# Mutating a minibinder against ribonuclease P protein component 1

The target is ribonuclease P protein component 1 from a Euryarchaeota archaeon.

Target sequence: MSDIINLPWLSHEISITDSSDPGLIGISGKVINETRRTIEVRTRSSEIIIPKDIVTFTINSEREIVGSSVTQRPEDRIGRRYH

Starting binder sequence: GLAAAFAALAALFAAYGEEFYEFFYYIREVERDLLYNIRNGKLSPEEAKELFRSQVRKRAKNFFGLTDISDEVVEEFMKEFDEEVKKAQ

Structure prediction before any mutation:
Amino acid sequence: MSDIINLPWLSHEISITDSSDPGLIGISGKVINETRRTIEVRTRSSEIIIPKDIVTFTINSEREIVGSSVTQRPEDRIGRRYH
Amino acid sequence: GLAAAFAALAALFAAYGEEFYEFFYYIREVERDLLYNIRNGKLSPEEAKELFRSQVRKRAKNFFGLTDISDEVVEEFMKEFDEEVKKAQ
């Protein structure tokens, strides 16, 4: 079973479980884009861009991911020597 | 299908080499994952096509710094993806 950290997050559900910006805690929605430093989320009402380095989140309600530990391009996170 | 997509991207490969392989690997992984979710009823074909097109365009821009990737190149990726979506349904 592949670890979610090494898979695409696009189209999957993200939930913000902690953040230094309290307005981000509890936001959830579908991942519609990822860059080195951000995740773009389509919520029920809007599309927002969230900085990775200020959040902790889950993908598909799986294990928590500390966003500051994944500040790399998705191409680097998914393929190569990222494990 | 795939031959046409490679031909449309030859200039990007010539300009970027190793970076093109990283980009292409990522796009293939996204494609595989989207098709899996279509097969399992978790994602509509229409939404999958929207996300795939958007990803090809946005990631090429961010990865290569290209603000003007041609619509023709994007559409070559979409032609291949559309064929795979038909198979996944």

All structures and binding effects here are computed, and only experiments could confirm them.

1. What does Y26N+Q55E do to the starting binder? Predicted affinity is far lower, and the parent sequence stays. In the parent, Tyr26 on helix 2 rests against target Pro74, Glu75 and Ile78, while Gln55 on helix 3 touches target Leu10 and hydrogen-bonds to target Asn33. The mutant has no reliably modelled binding position. Losing the ring or charging a hydrogen-bonding site could each be responsible.

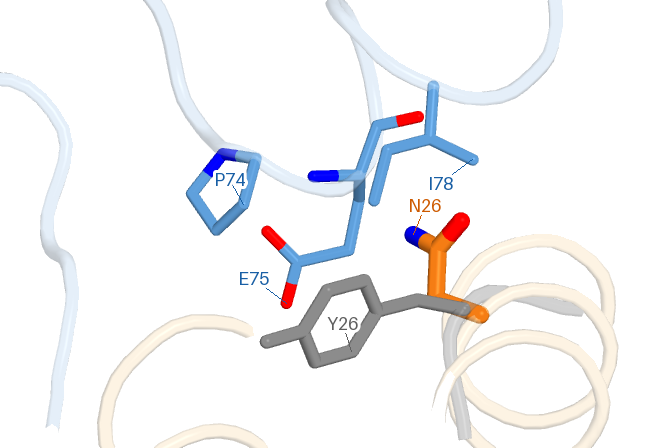
Y26N near target Pro74, Glu75 and Ile78, with the mutant overlaid on the parent's pose and the old side chain gray, the new one orange and target residues blue. These views use one predicted model apiece and draw its polar contacts as dashes; some don't hold up in repeat predictions, and the text doesn't count them.

2. How does Y26F+R59H fare? The calculation strongly disfavors it and cannot place it confidently, so it is dropped. The binder's Arg59, on helix 3, had touched target Pro74, hydrogen-bonded to the Glu34 backbone and formed a salt bridge with Glu75. Histidine is shorter and mostly uncharged, but the simultaneous change at position 26 prevents assigning the loss to it.

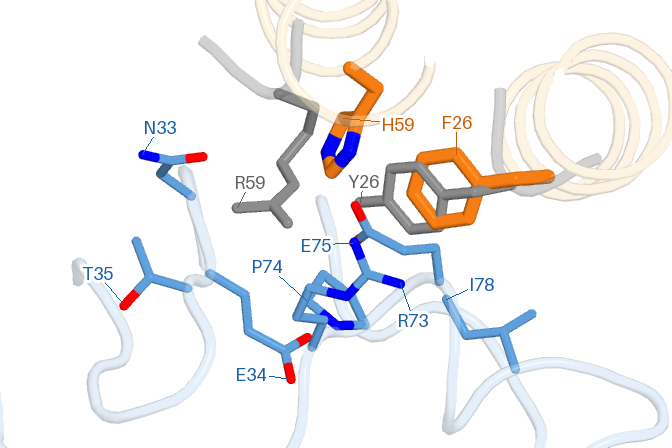
Y26F+R59H with target Glu34, Pro74, Glu75 and Ile78.

3. What happens with Y26F alone? Predicted affinity is again far lower, with no dependable pose, and the binder keeps Tyr26. Phenylalanine lacks only the hydroxyl, so an aromatic ring by itself appears insufficient beside target Pro74, Glu75 and Ile78. The parent's contacts show no hydrogen bond from that hydroxyl, leaving the size of the effect unexplained.

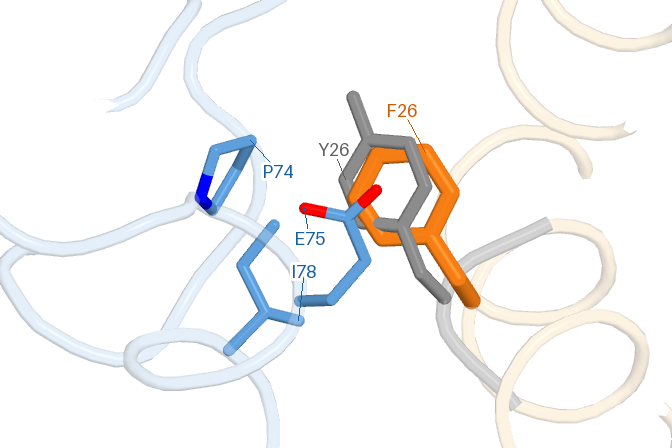
Y26F beside target Pro74, Glu75 and Ile78.

4. What is the effect of E47Q, on helix 3? It is heavily disfavored by the calculation and discarded. The binder's Glu47 lies against target Lys30 and forms a salt bridge with it, whereas the mutant finds no convincing placement. Glutamine is nearly the same shape, which suggests that the negative charge is what matters.

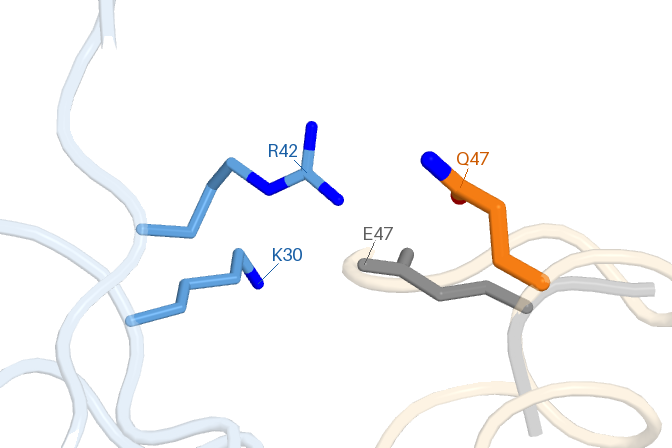
E47Q with target Lys30 and Arg42.

5. How does the binder respond to R59M? Predicted affinity is much lower and the pose becomes uncertain, so Arg59 stays. Methionine is long and flexible, but cannot replace arginine's salt bridge to target Glu75 or its hydrogen bond to the Glu34 backbone. This site probably needs polar bonding as well as reach.

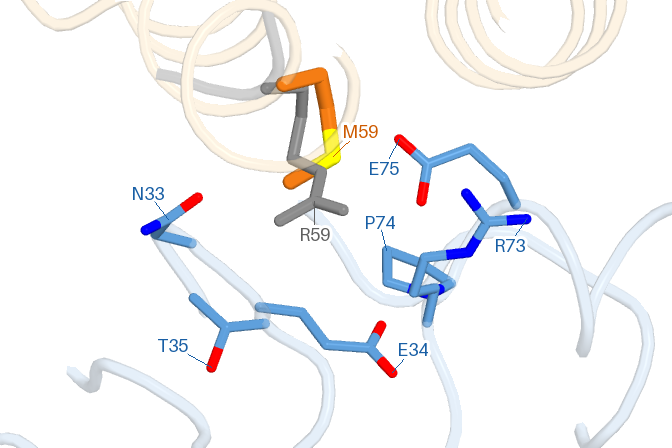
R59M overlaid on the parent's pose, near target Glu34, Pro74 and Glu75.

6. What follows from D33V, on helix 2? Predicted affinity is higher, and this mutant becomes the parent sequence. The binder's Asp33 touched target Pro8 and hydrogen-bonded to His12; valine gives up that bond and nestles against both. Binder Tyr26 and Glu29 now reach Pro8 too, and Leu43 meets target Lys30, although Leu51 leaves target Leu10 and Ser11. A small nonpolar group plausibly suits the proline ring better than a carboxylate, which is costly to strip of water.

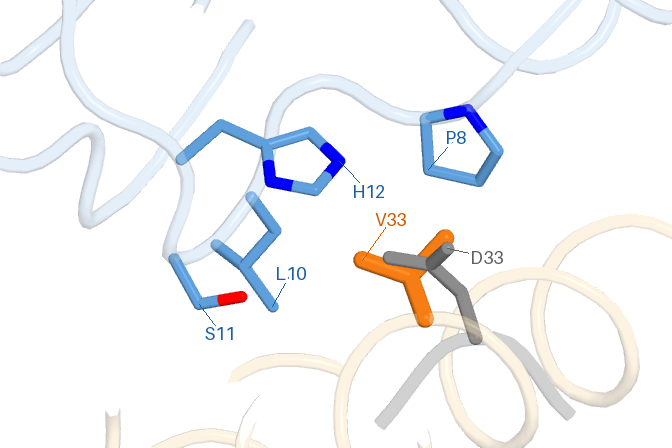
D33V among target Pro8, Leu10, Ser11 and His12.

7. Where does L51Y leave the design? The calculation strongly disfavors it, and Leu51 is retained. This helix 3 leucine makes a hydrophobic contact with target Ile32. With tyrosine, no trustworthy complex emerges, perhaps because the larger, rigid ring and its hydroxyl do not fit the space.

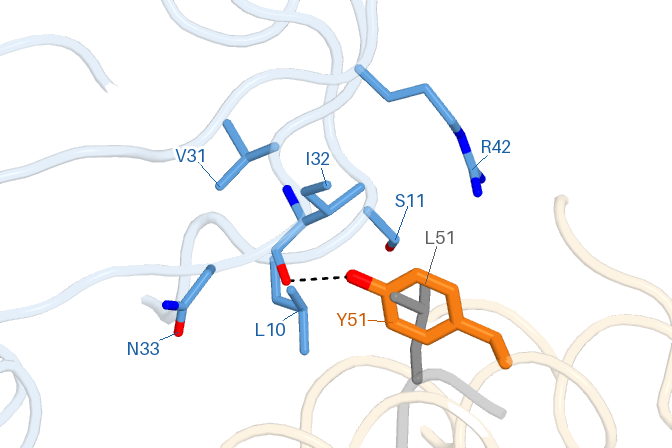
L51Y with target Leu10, Ile32 and Asn33.

8. What comes of N37Q+R59A? Predicted affinity is far lower, so neither mutation is kept. On helix 2, Asn37 hydrogen-bonded to target Ser11 and His12; glutamine bonds to the Ser11 backbone and simply rests against His12. Ala59 loses arginine's hold on target Pro74 and Glu75, and binder Tyr26 and Val30 slip off Pro8. New hydrogen bonds from binder Lys58 and Asn62 evidently do not compensate. The result agrees with R59M, though both mutations may contribute.

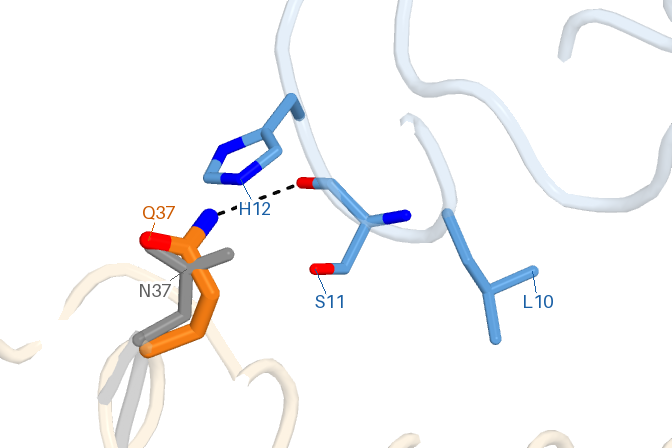
N37Q beside target Leu10, Ser11 and His12.

9. How does L43A+R59Y compare with the parent sequence? It is disfavored by the calculation and set aside. Leu43, in the loop between helices 2 and 3, covered target Ser11 and Lys30, whereas alanine only grazes Lys30. Tyr59 touches and hydrogen-bonds to target Glu75, but the salt bridge and Pro74 contact are gone. Binder Tyr25 and Phe63 also lose target contacts. Keeping a polar link to Glu75 may explain why the drop is milder than with methionine or alanine at 59.

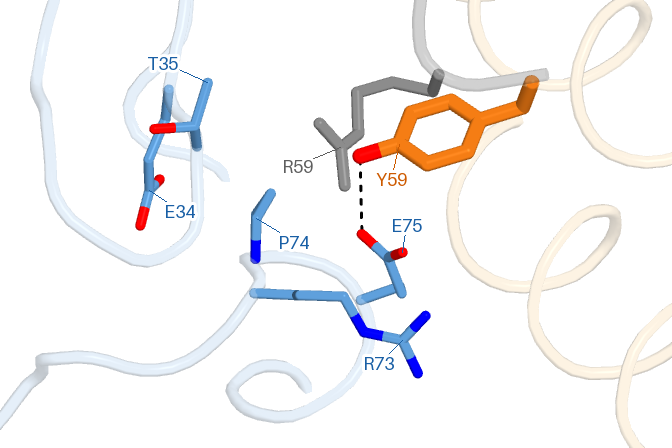
R59Y near target Glu34, Pro74 and Glu75.

10. What does E22D do on helix 2? Predicted affinity is about the same, and the parent sequence stands. The binder's Glu22 forms a salt bridge with target Arg73 but also sits near the like-charged Asp76. The shorter aspartate loses the bridge and remains near Asp76, so that bridge seems to contribute little.

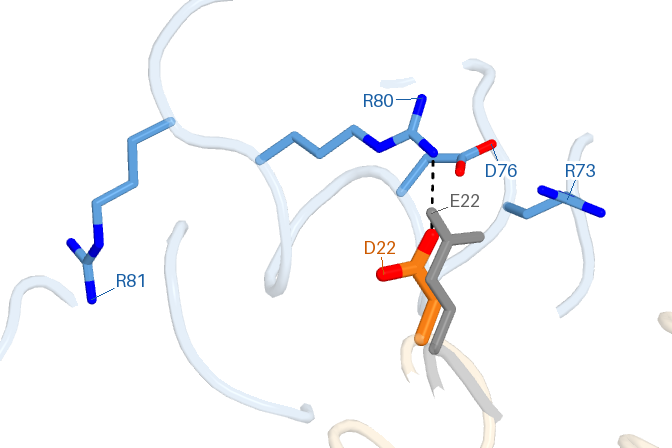
E22D with target Arg73 and Asp76.

11. And L34M, on the same helix? The calculation has no real preference, so Leu34 stays. Methionine lies against target Leu10 just as leucine does, and binder Tyr25 picks up a contact with target Gly79. Either hydrophobic side chain appears adequate for covering Leu10.

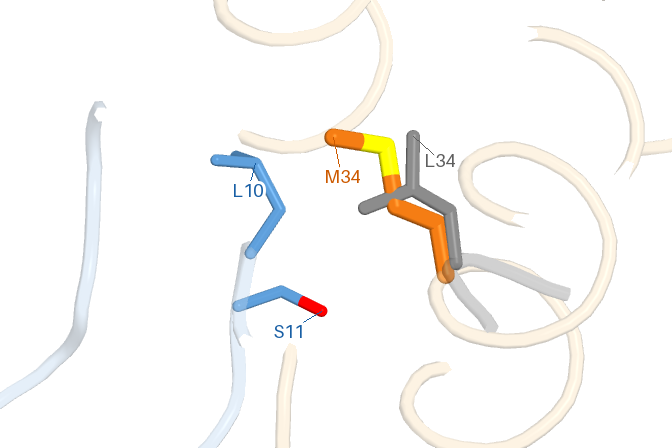
L34M next to target Leu10 and Ser11.

12. What is the outcome of E22K+F63I? The pair is favored by the calculation and joins D33V in the new parent sequence. Lys22 forms a salt bridge with target Asp76, though it is now near the like-charged Arg73, which gains binder Glu19 as a partner. On helix 3, Ile63 keeps phenylalanine's contact with target Glu75 but loses the one with Arg73. Giving both Arg73 and Asp76 an opposite charge is a plausible benefit, but neither mutation is tested alone.

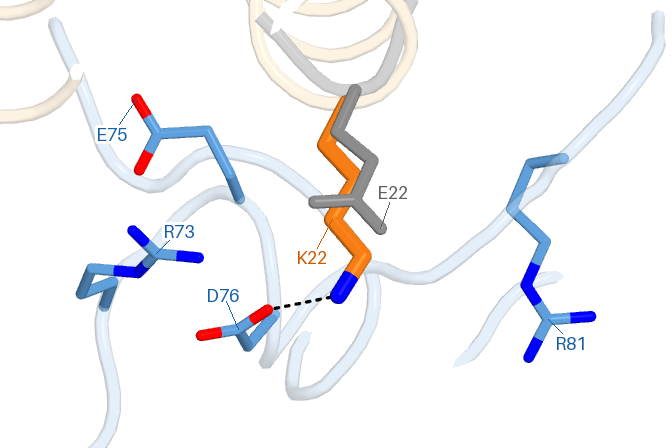
E22K with target Arg73, Glu75, Asp76 and Arg81.

13. How does E50Q, on helix 3, fare? Predicted affinity is essentially unchanged, and the mutation is not adopted. In the current parent, Glu50 only brushes target Arg42, and glutamine makes no lasting contact. Unlike at position 47, removing this charge costs little, presumably because it is so loosely engaged.

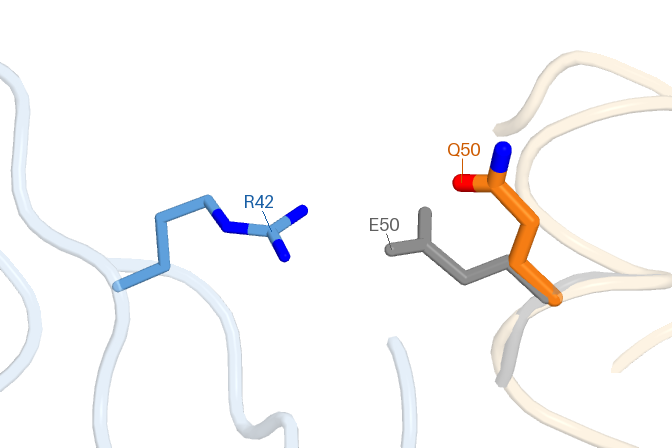
E50Q near target Arg42.

14. What results from Y21E+N62R? The calculation rates it level with the parent sequence, which stays. On helix 2, Glu21 forms a salt bridge with target Arg80, where tyrosine had no stable contact. On helix 3, Asn62 only skimmed target Arg73; arginine pairs with Glu75 but brings a like charge near Arg73. Binder Arg59 also loses target Pro74, and Ile63 loses Glu75, so gains and losses may cancel.

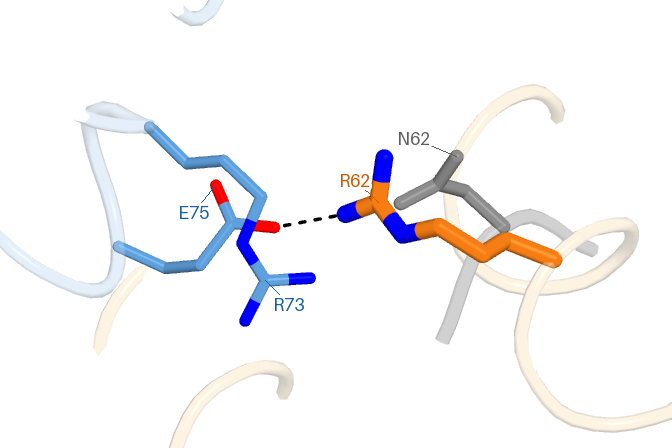
N62R near target Arg73 and Glu75, with the parent overlaid on the mutant's pose.

15. What does N37Q do by itself? Predicted affinity hardly moves, so Asn37 remains. Glutamine preserves hydrogen bonding to target Ser11 and His12 and also reaches the Ser11 backbone. Binder Lys58 gains a salt bridge with target Glu40, while Leu43 leaves Ser11. Either amide seems to serve, which points to R59A as the likelier cause of the drop in mutant 8, although the parent has since changed.

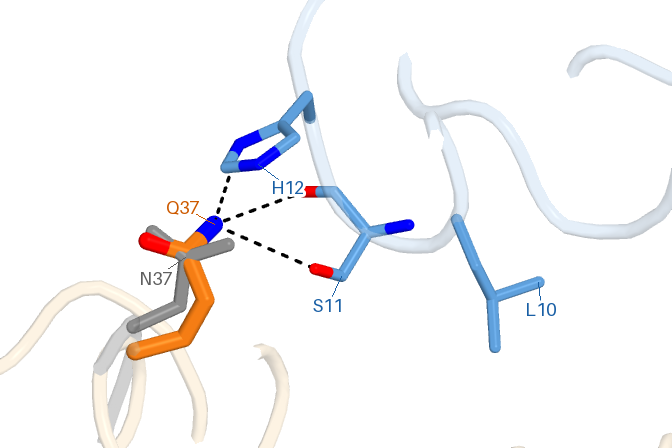
N37Q with target Leu10, Ser11 and His12.

16. What happens with R32L+V33F, both on helix 2? Predicted affinity is far lower, and the pair is rejected. Neither arginine nor leucine at 32 holds a steady target contact. Phe33 touches target Pro8 and His12 as valine did, but binder Tyr26 and Glu29 lose Pro8, and Tyr25 loses Ile78, despite some new contacts from helix 3. The bulky ring may prop helix 2 away from the target, though an indirect effect of R32L cannot be excluded.

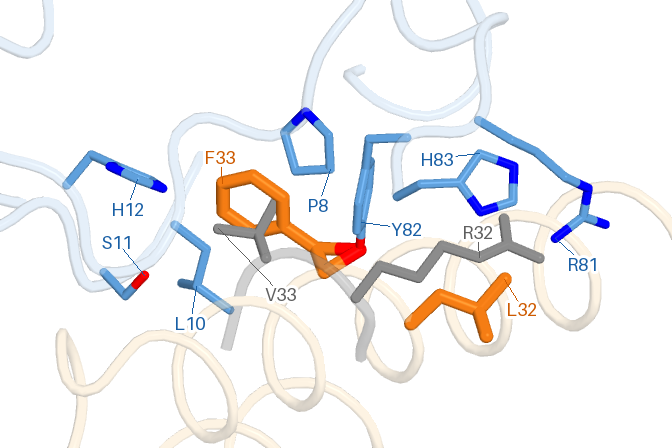
R32L+V33F with target Pro8, His12, Arg81 and Tyr82.

17. How does Y36N, on helix 2, affect the design? It is neither favored nor disfavored by the calculation, and the parent sequence is kept. The binder's Tyr36 makes only glancing contact with target His12, and asparagine makes none that persists. The ring appears to be peripheral to the interface.

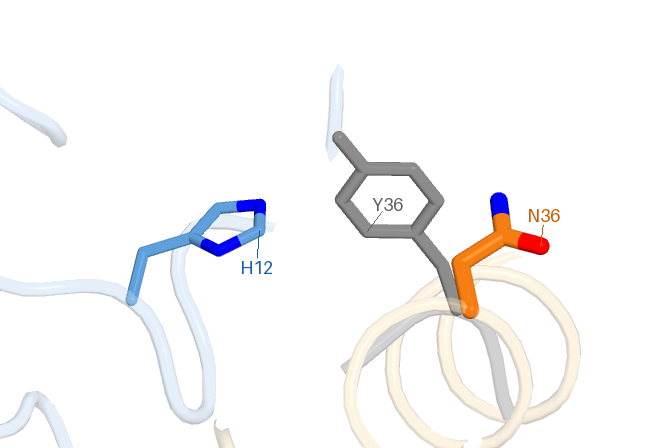
Y36N near target His12.

The best design overall is mutant 12, which carries E22K+D33V+F63I and has far higher predicted affinity than the starting binder, with a confidently modelled interface.

Final binder sequence: GLAAAFAALAALFAAYGEEFYKFFYYIREVERVLLYNIRNGKLSPEEAKELFRSQVRKRAKNIFGLTDISDEVVEEFMKEFDEEVKKAQ

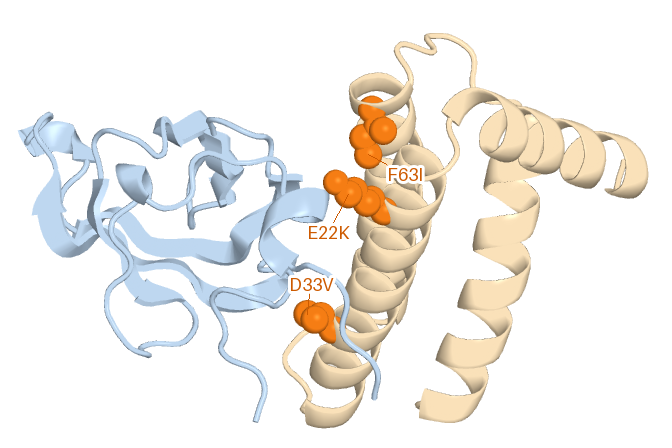
The final complex, with the target pale blue, the binder pale orange and the side chains changed from the start shown as orange spheres.

For this target, the predictions favor a binder whose helix 2 spans the nonpolar surfaces of target Pro8, Leu10, Pro74 and Ile78. That calls for tyrosine at binder position 26, a compact hydrophobic residue such as valine at 33, and leucine or methionine at 34. An amide at 37 supplies hydrogen bonds to target Ser11 and His12.

On helix 3, they favor a negative charge at 47 facing target Lys30 and Arg42, leucine at 51 against Ile32, and arginine at 59 reaching Pro74 and Glu75. Binder Gln55, which bonds to target Asn33, and the loop residue Leu43 are reasonable to keep, although each is changed only alongside another mutation. Lys22 and Ile63 are favored as a pair, with Lys22 and Glu19 matching the charges of target Asp76 and Arg73.

The calculations argue against removing the hydroxyl at binder position 26, neutralizing 47 or 59, or placing a large ring at 51 and probably at 33. The mutations tried at 36 and 50 leave predicted affinity about the same, as do the extra salt bridges from 21 and 62, which arrive at the expense of existing contacts.